Substitutions in a minibinder against a Novosphingobium transcriptional regulator

The binder covered a surface of strands and loops on its target, a transcriptional regulator from Novosphingobium. Aromatic and aliphatic side chains flanked an acidic loop, and neighbouring helices contributed charged residues. Every structure and outcome described here reflects how a predictive model saw the interface, and none came from a laboratory measurement.

Target sequence: MPDPGLKIAQELMADADARHVIAELSCWYDDKIPYAREVARDIGMPVEQLRGILQRLIAGGYATYGPLFREDDGMPIGSSYWLTETGEQLRLVMPGFAQAVLSR

Starting binder, 64 residues: RRYRTFEEMLALKRAGKLPKPSPLPPSGKPPLEDEEDMTEEDRRIIEEWLEIYREELERQRRAQ

Predicted structure:
């Protein structure tokens, strides 16, 4: 019987737009974790389409959403999305990821 | 600008390494930059953190 998690991963990998989002999304340790609007602008994707892809990533355990706090003083400043450890692993095995990074 | 997650902030608190808090704005509310995707749960997390933040401000005031 197929593992449901494997099926979600296969569906994401078949979606070029989802692959684009996975390639561009920040990790928790990056210097910047842009807001959804900023990610959508940078990718050139309608923000509602991006949110739909992000919800699928969250459902699969590849991304999360949460509040963000300034490093210098701990002030809450907003909320955004980032890849989980599992999402980072998925990105590393994604076809064409190294090529997409180099073409930046 | 660099950001930390809530889990990271809790870890710093447990280690006694919280950064020096800046004063809150006169409204008493954090200067949130983007609220469009915020859930009620995210807002509750922020309120829980603000209680900790205010306690740290008071602790700092007493140390002066």
């Amino acid at each position: 019987m197929p593992d449901p998690g494997l099926k979600i991963a296969q569906e994401l990998m078949a979606d070029a737009d989802a692959r684009h989002v996975i390639a561009e999304l920040s990790c928790w340790y990056d210097d910047k974790i842009p807001y959804a609007r900023e990610v959508a602008r940078d990718i050139g994707m309608p923000v509602e389409q991006l949110r739909g892809i992000l919800q699928r990533l969250i459902a699969g355990g590849y991304a999360t959403y949460g509040p963000l706090f300034r490093e210098d003083d701990g002030m809450p400043i907003g909320s955004s999305y980032w890849l989980t450890e599992t999402g980072e692993q998925l990105r590393l095995v994604m076809p064409g990821f190294a090529q997409a990074v180099l073409s930046r | 600008r660099r950001y930390r997650t809530f889990e990271e902030m809790l870890a710093l608190k447990r280690a006694g390494k919280l950064p020096k808090p800046s004063p809150l704005p006169p409204s008493g509310k954090p200067p949130l930059e983007d609220e469009e995707d915020m859930t009620e749960e995210d807002r509750r997390i922020i309120e829980e953190w603000l209680e900790i933040y205010r306690e740290e401000l008071e602790r700092q005031r007493r140390a002066q």

A short binder strand paired with the target backbone near Phe69 and Glu71. A long binder loop ran past target Asp73, Ile77, Tyr35 and Arg51, and the binder's second helix lay against target Pro67 and Pro76. Each design was made from, and compared with, the working design, meaning the best so far. All substitutions were in the binder.

1. In p.Ser22Asn/p.Glu33Trp, the old serine had hydrogen-bonded to target Asp73, and the glutamate to target Tyr35 and the Ile77 backbone. The design matched the starting binder in silico and was not kept. Asn22 preserved the serine's bond, while Trp33 lay against target Ile33, Tyr35 and Ile77, so added packing may have offset the lost hydrogen bonds.

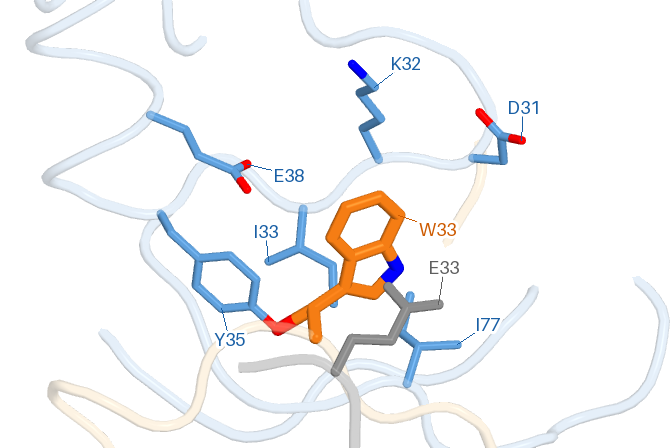
Binder p.Glu33Trp, with the old side chain in gray, the new one in orange and target residues, including Ile33, Tyr35 and Ile77, in blue. Here and below, any dashes link polar atoms that lie close in one sampled model; a bond that most other predictions lack is treated as absent in the text.

2. The pair p.Met9Phe/p.Met38Glu replaced one methionine that touched target Phe69 and Gly74 and another that touched target Gly78, Ser79 and Tyr65. It underperformed in silico. Phe9 kept the same partners, whereas Glu38 retained only its backbone's bond to Tyr65. Trading nonpolar packing for a carboxylate was a plausible cost, although neither substitution was tested alone.

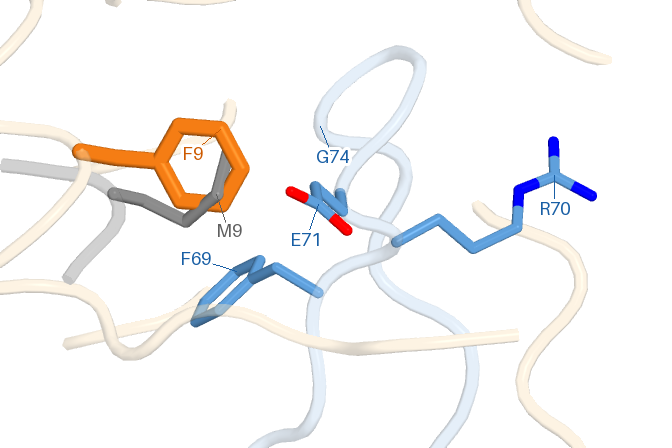
Binder p.Met9Phe beside target Phe69, Arg70, Glu71 and Gly74.

3. Before p.Lys20Leu/p.Asp34Lys, the lysine had grazed target Asp72 and Asp73, and the aspartate had rested on target Tyr35. In silico, this design underperformed the working design. Leu20 remained peripheral, while Lys34 gained hydrogen bonds to target Ile33, Tyr35, Ile77 and Ser79. These gains did not explain the result, but removing a positive charge near the acidic loop may have mattered.

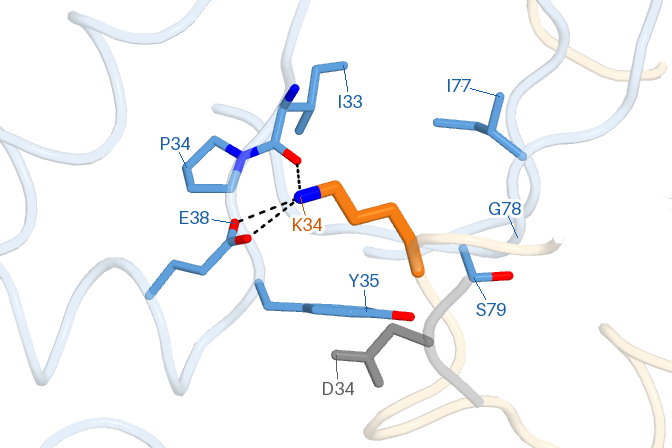
Binder p.Asp34Lys among target Ile33, Tyr35, Ile77 and Ser79.

4. The substitutions p.Arg2Asp/p.Glu36Asp altered an arginine whose backbone paired with target Glu71 and a glutamate salt-bridged to target Arg37 and Arg51. Performance in silico was about level, and the working design stood. Asp2 kept the backbone bond and Asp36 still reached Arg51, suggesting that the bridge to Arg37 was dispensable.

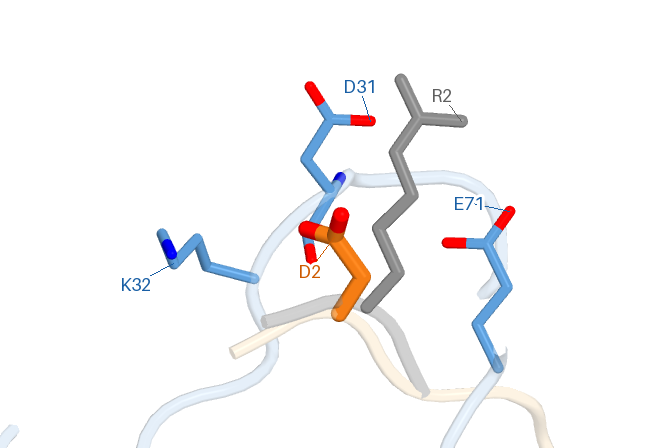
Binder p.Arg2Asp near target Asp31, Lys32 and Glu71.

5. With p.Arg4Glu/p.Glu8Ala, the binder exchanged an arginine that salt-bridged target Glu71 and paired with the target backbone at Phe69, along with a glutamate that brushed target Trp28. The design greatly underperformed in silico and could not be placed reliably on the target. Repulsion between the new Glu4 and target Glu71 was a likely contributor.

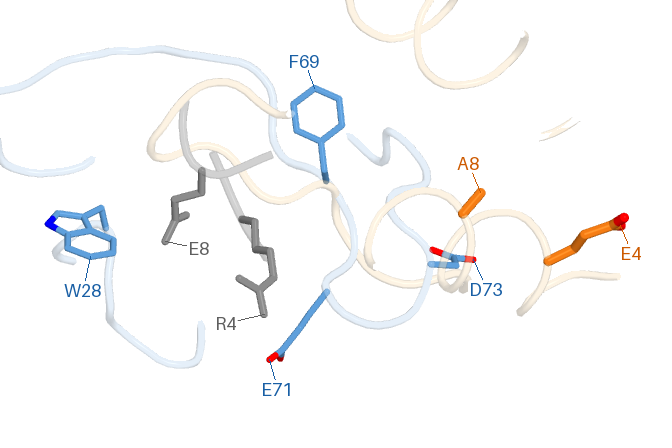
Binder p.Arg4Glu/p.Glu8Ala laid onto the earlier design's pose, with target Trp28, Phe69 and Glu71.

6. In p.Arg1Trp/p.Ile46Tyr, the arginine had scarcely reached target Asp31, while the isoleucine had sat against target Pro67 and Pro76. The working design outperformed this one in silico. Trp1 met target Arg70 and Tyr46 kept both prolines as partners, so the contacts offered no clear cause. The larger, more polar tyrosine may have fitted less well.

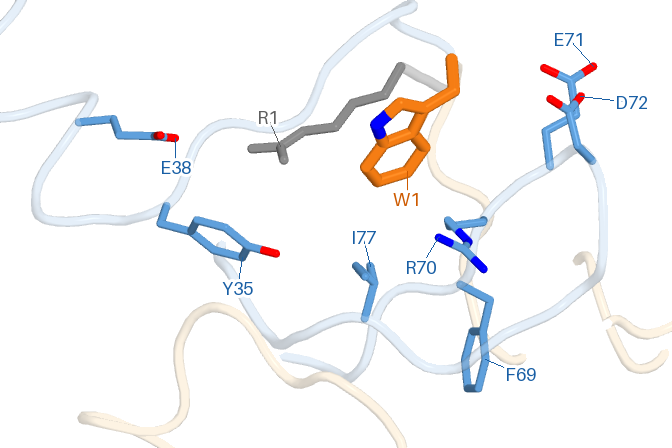
Binder p.Arg1Trp with target Arg70, Glu71 and Asp72.

7. The design p.Met9Tyr/p.Asp37Met replaced the methionine on target Phe69 and Gly74 and an aspartate that salt-bridged target Arg51 and hydrogen-bonded to target Tyr81. It underperformed by a wide margin in silico, yielding no dependable complex. Methionine could not have reproduced those polar bonds, but a ring at binder position 9, also present in design 2, may have shared the blame.

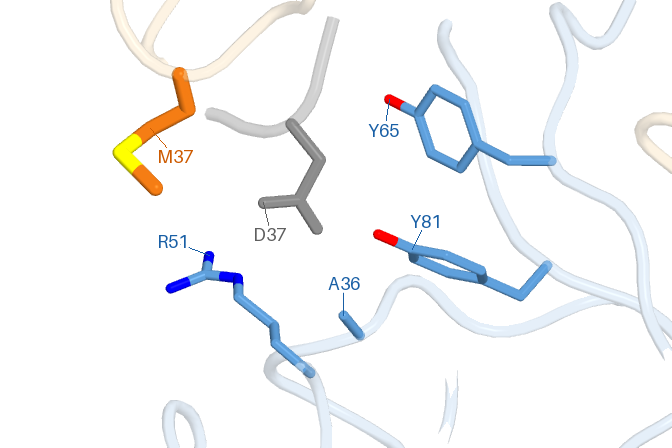
Binder p.Asp37Met laid onto the earlier design's pose, with target Arg51, Tyr65 and Tyr81.

8. The pair p.Arg2Asn/p.Lys20Tyr changed the backbone partner of target Glu71 and the lysine at the fringe of target Asp72 and Asp73. In silico the design underperformed severely, and its position on the target was uncertain. Because binder position 2 had tolerated aspartate, suspicion fell more on the loss of Lys20, although its faint contacts hardly explained so large an effect.

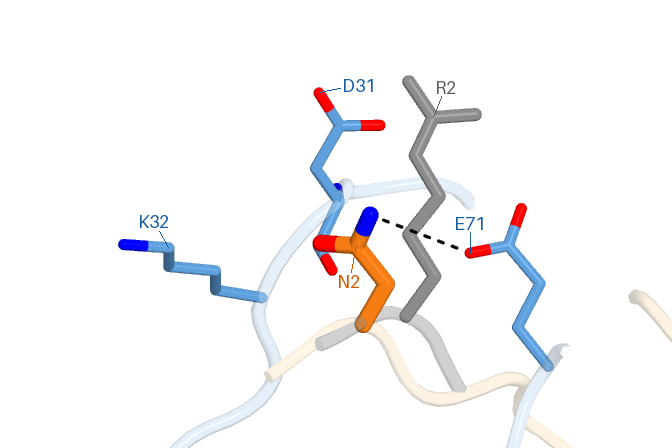
Binder p.Arg2Asn near target Asp31, Lys32 and Glu71.

9. In p.Pro21Leu/p.Asp34Asn, the proline had skimmed target Asp73 and the aspartate had leaned on target Tyr35. This design outperformed the starting binder in silico and became the working design. Leu21 stayed marginal, while Asn34 kept Tyr35 and hydrogen-bonded to the backbone of target Ser79. Nearby, binder Asp42 gained a bond to Ser79, although binder Glu36 and Asp37 lost their bonds to target Arg51 and Tyr81, respectively. An amide, able to donate hydrogen bonds as well as accept them, may have suited this site better than a carboxylate.

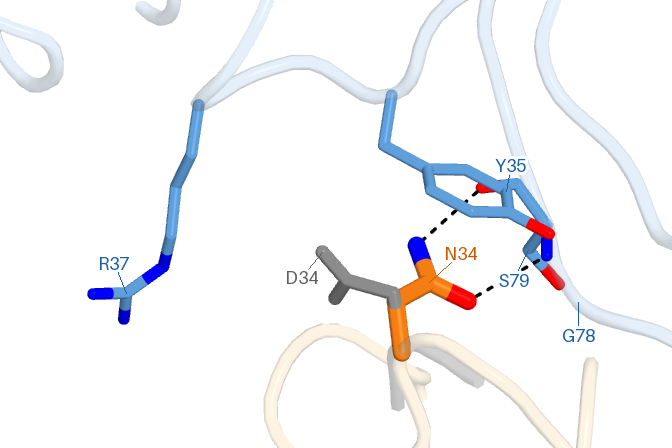
Binder p.Asp34Asn beside target Tyr35, Arg37, Gly78 and Ser79.

10. The substitutions p.Tyr3Arg/p.Glu51Val replaced a tyrosine then nestled among target Trp28, Ile33, Leu68, Phe69 and Ile77, and a glutamate with no lasting target contact. The result outperformed the working design in silico, and both were carried forward. Arg3 still lay against Leu68 and Ile77, but also bonded to the Ile33 backbone and salt-bridged target Glu38. These polar gains may have outweighed its closeness to the like-charged target Lys32. Val51 found no steady partner, though an indirect effect remained possible.

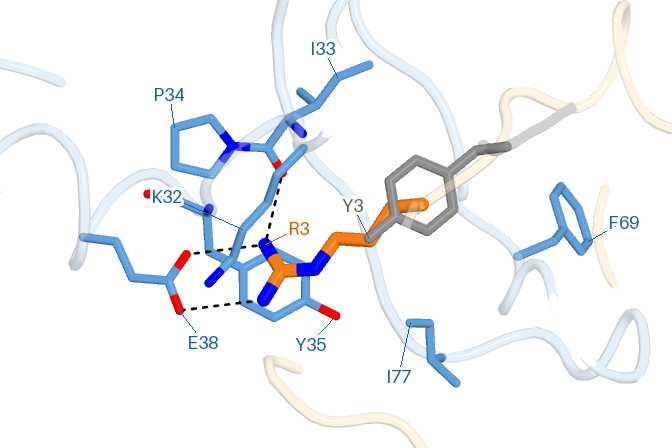
Binder p.Tyr3Arg among target Lys32, Ile33, Tyr35, Glu38 and Ile77.

11. Next, p.Arg3Phe/p.Lys20Asn exchanged the arginine bridged to target Glu38 and the lysine bordering target Asp72 and Asp73. The design underperformed in silico. Phe3 touched target Leu68, Phe69, Arg70 and Ile77 without the arginine's polar bonds, and Asn20 remained at the edge. This was consistent with a useful role for Arg3, but the loss of Lys20 clouded the comparison.

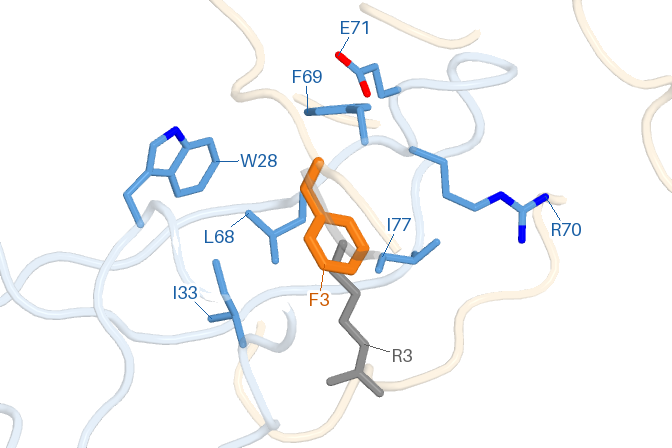
Binder p.Arg3Phe with target Leu68, Phe69, Arg70 and Ile77.

12. Before p.Arg2Leu/p.Leu32Trp, the arginine had contacted target Asp31 and Glu71, and the leucine had lain against target Pro76 and Ile77. The design underperformed heavily in silico, and no trustworthy arrangement of the two chains emerged. The bulky indole may have disturbed the seating of the binder loop, although Leu2 could also have contributed.

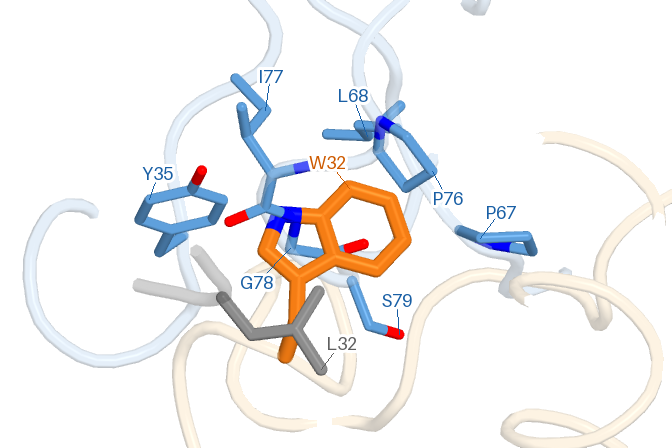
Binder p.Leu32Trp laid onto the earlier design's pose, with target Pro76, Ile77 and Gly78.

13. The pair p.Pro19Tyr/p.Glu33Leu replaced a proline resting on target Asp72 and Asp73 and the glutamate bonded to target Tyr35 and Ile77. In silico, the working design far outperformed this variant, whose placement was unresolved. Since tryptophan had been tolerated at binder position 33, losing the glutamate's bonds seemed an insufficient explanation. Leucine may have compensated less well, or the loop may have needed the proline's rigidity.

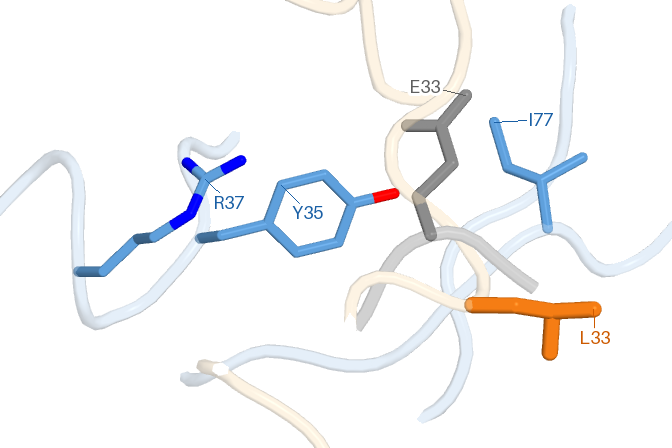
Binder p.Glu33Leu near target Tyr35, Arg37 and Ile77.

14. In p.Leu32Trp/p.Asn34Asp, the leucine had covered target Pro76 and Ile77, and the asparagine had engaged target Tyr35 and Ser79. The design underperformed sharply in silico. Trp32 extended to target Gly78 and Asp34 salt-bridged target Arg37, but binder Met38 lost its packing on Gly78 and Ser79, and binder Asp37 its bond to target Tyr81. Together with design 12, this suggested that Trp32 displaced its neighbours, with the return to aspartate perhaps adding to the cost.

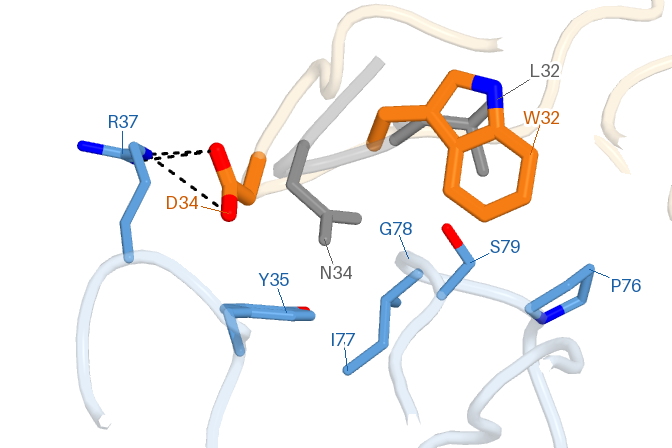
Binder p.Leu32Trp/p.Asn34Asp with target Tyr35, Arg37, Pro76, Ile77 and Ser79.

15. The substitutions p.Glu33Val/p.Asn34Trp changed adjacent residues that both touched target Tyr35 and bonded to the target backbone at Ile77 and Ser79, respectively. They greatly underperformed the working design in silico. Val33 kept only its backbone bond, whereas Trp34 contacted target Tyr35, Arg37, Ile77 and Ser79. The small, branched valine's loss of Tyr35 was one possible cause, and strain from the large tryptophan another.

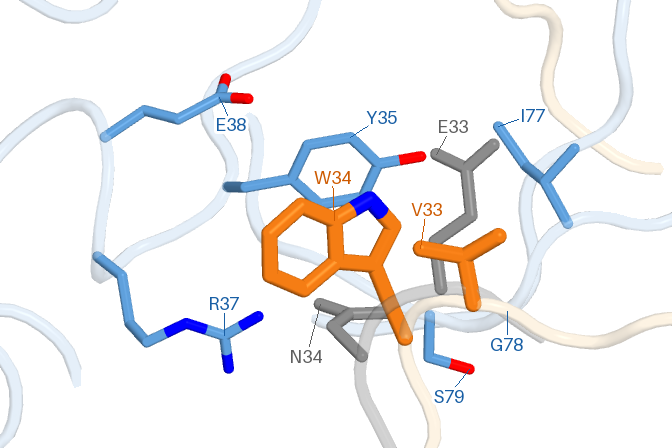
Binder p.Glu33Val/p.Asn34Trp among target Tyr35, Arg37, Ile77 and Ser79.

16. The design p.Glu35Lys/p.Glu41Arg reversed the charges of two glutamates, the first without a stable target partner and the second hydrogen-bonded to target Tyr65. It outperformed the working design in silico and took its place. Arg41 lay against Tyr65 and bonded to its backbone, while binder Asn34 gained backbone pairing with target Ile77. The long arginine probably helped by combining packing with hydrogen bonding. Lys35 made no steady contact, but may have eased repulsion within this acidic stretch of the binder.

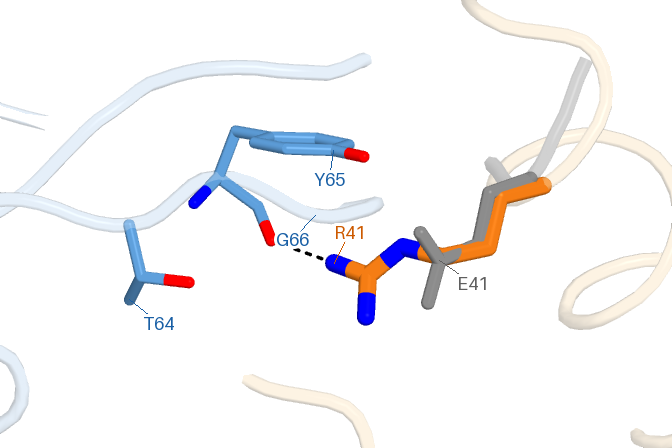
Binder p.Glu41Arg beside target Thr64, Tyr65 and Gly66.

17. In p.Glu36Arg/p.Leu50Tyr, the glutamate had formed a salt bridge with target Arg51, and the leucine had touched target Pro76. The design underperformed drastically in silico, leaving no credible model of the complex. Arg36 would have brought positive charge toward target Arg37 and Arg51, so repulsion was a reasonable inference, in keeping with the earlier tolerance of aspartate. Crowding by Tyr50 was also possible.

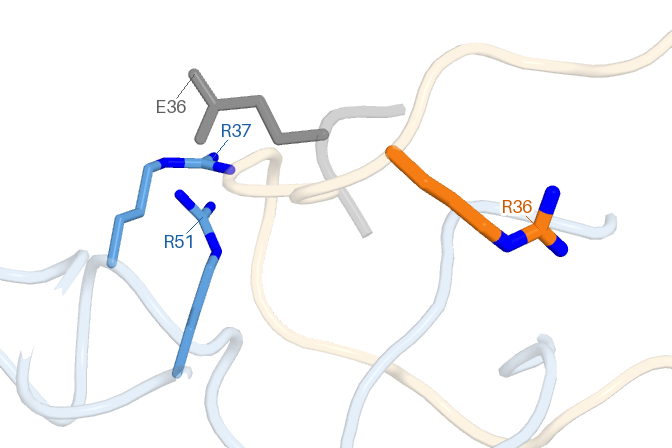
Binder p.Glu36Arg laid onto the earlier design's pose, with target Arg37 and Arg51.

18. The pair p.Ser22Pro/p.Asn34Tyr replaced the serine bonded to target Asp73 and the asparagine engaging target Tyr35, Ile77 and Ser79. It roughly tied with the working design in silico and was not adopted. Pro22 touched Asp73 without a hydrogen bond. Tyr34 gave up Ser79, but kept its other partners and bonded to target Arg51 and the Arg37 backbone, so gains and losses may have cancelled.

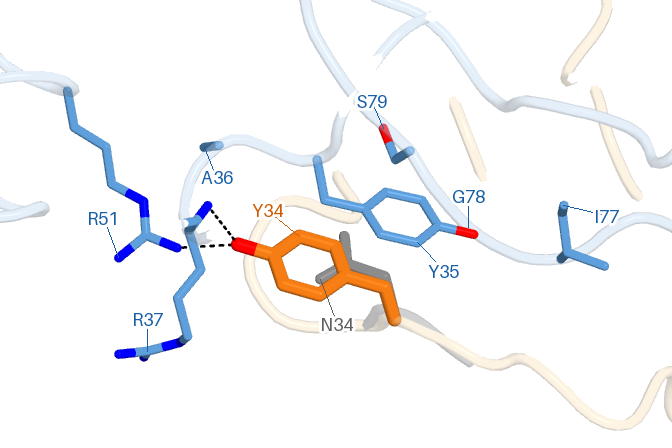
Binder p.Asn34Tyr among target Tyr35, Arg37, Arg51 and Ile77.

19. Before p.Arg4Ile/p.Asp42Thr, the arginine had salt-bridged target Glu71, and the aspartate had lain along target Tyr65, Gly66 and Pro67 while bonding to target Ser79. In silico the design underperformed by a large margin and had no well-defined position on the target. Loss of the Glu71 bridge was a likely factor, as in design 5, though threonine may also have failed to replace the aspartate's contacts.

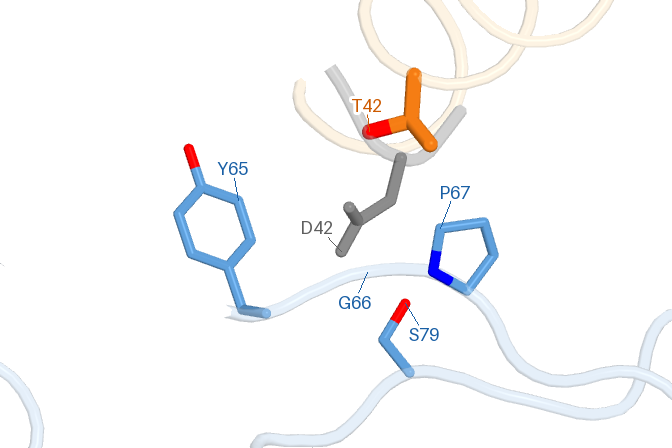
Binder p.Asp42Thr laid onto the earlier design's pose, with target Tyr65, Gly66, Pro67 and Ser79.

The best overall was design 16, which carried p.Tyr3Arg/p.Pro21Leu/p.Asp34Asn/p.Glu35Lys/p.Glu41Arg/p.Glu51Val. It far outperformed the starting binder in silico, and its interface was predicted with confidence.

Final sequence: RRRRTFEEMLALKRAGKLPKLSPLPPSGKPPLENKEDMTERDRRIIEEWLVIYREELERQRRAQ

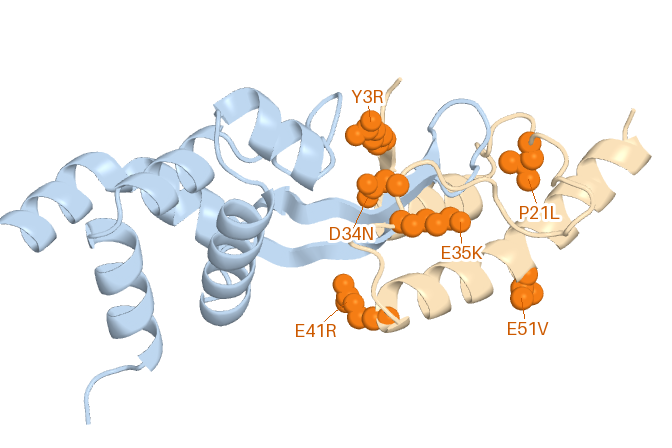
The whole final complex, with the target in pale blue, the binder in pale orange and side chains that differ from the start as orange spheres.

Because substitutions came in pairs, the preferences of single positions remained inferences. Overall, the predictions favored a binder that matched the target's charges locally. Arginines at binder positions 3 and 4 met target Glu38 and Glu71, while acidic residues at 36 and 37 met target Arg51. Binder Asn34 and Asp42 supplied hydrogen bonds to target Ser79, and binder Arg41 both covered and bonded to target Tyr65. Tyrosine was tolerated at position 34, and position 33 fared best with glutamate or tryptophan, each of which kept contact with target Tyr35. The nonpolar part of the modelled interface rested on binder Phe6, Met9 and Trp49 at target Phe69, binder Leu32, Ile46 and Leu50 around target Pro76, and binder Met38 over target Gly78 and Ser79.

The predictions disfavored designs that reversed the charge at binder position 4 or 36, put aromatic rings at 9, 32, 46 or 50, or gave up Pro19, Asp37, Met38 or Asp42. Every design that replaced binder Lys20 also underperformed, despite that residue's faint contact with the acidic loop. Extra contacts alone were a poor guide, and the favored designs added polar bonds while leaving the nonpolar core of the interface largely in place.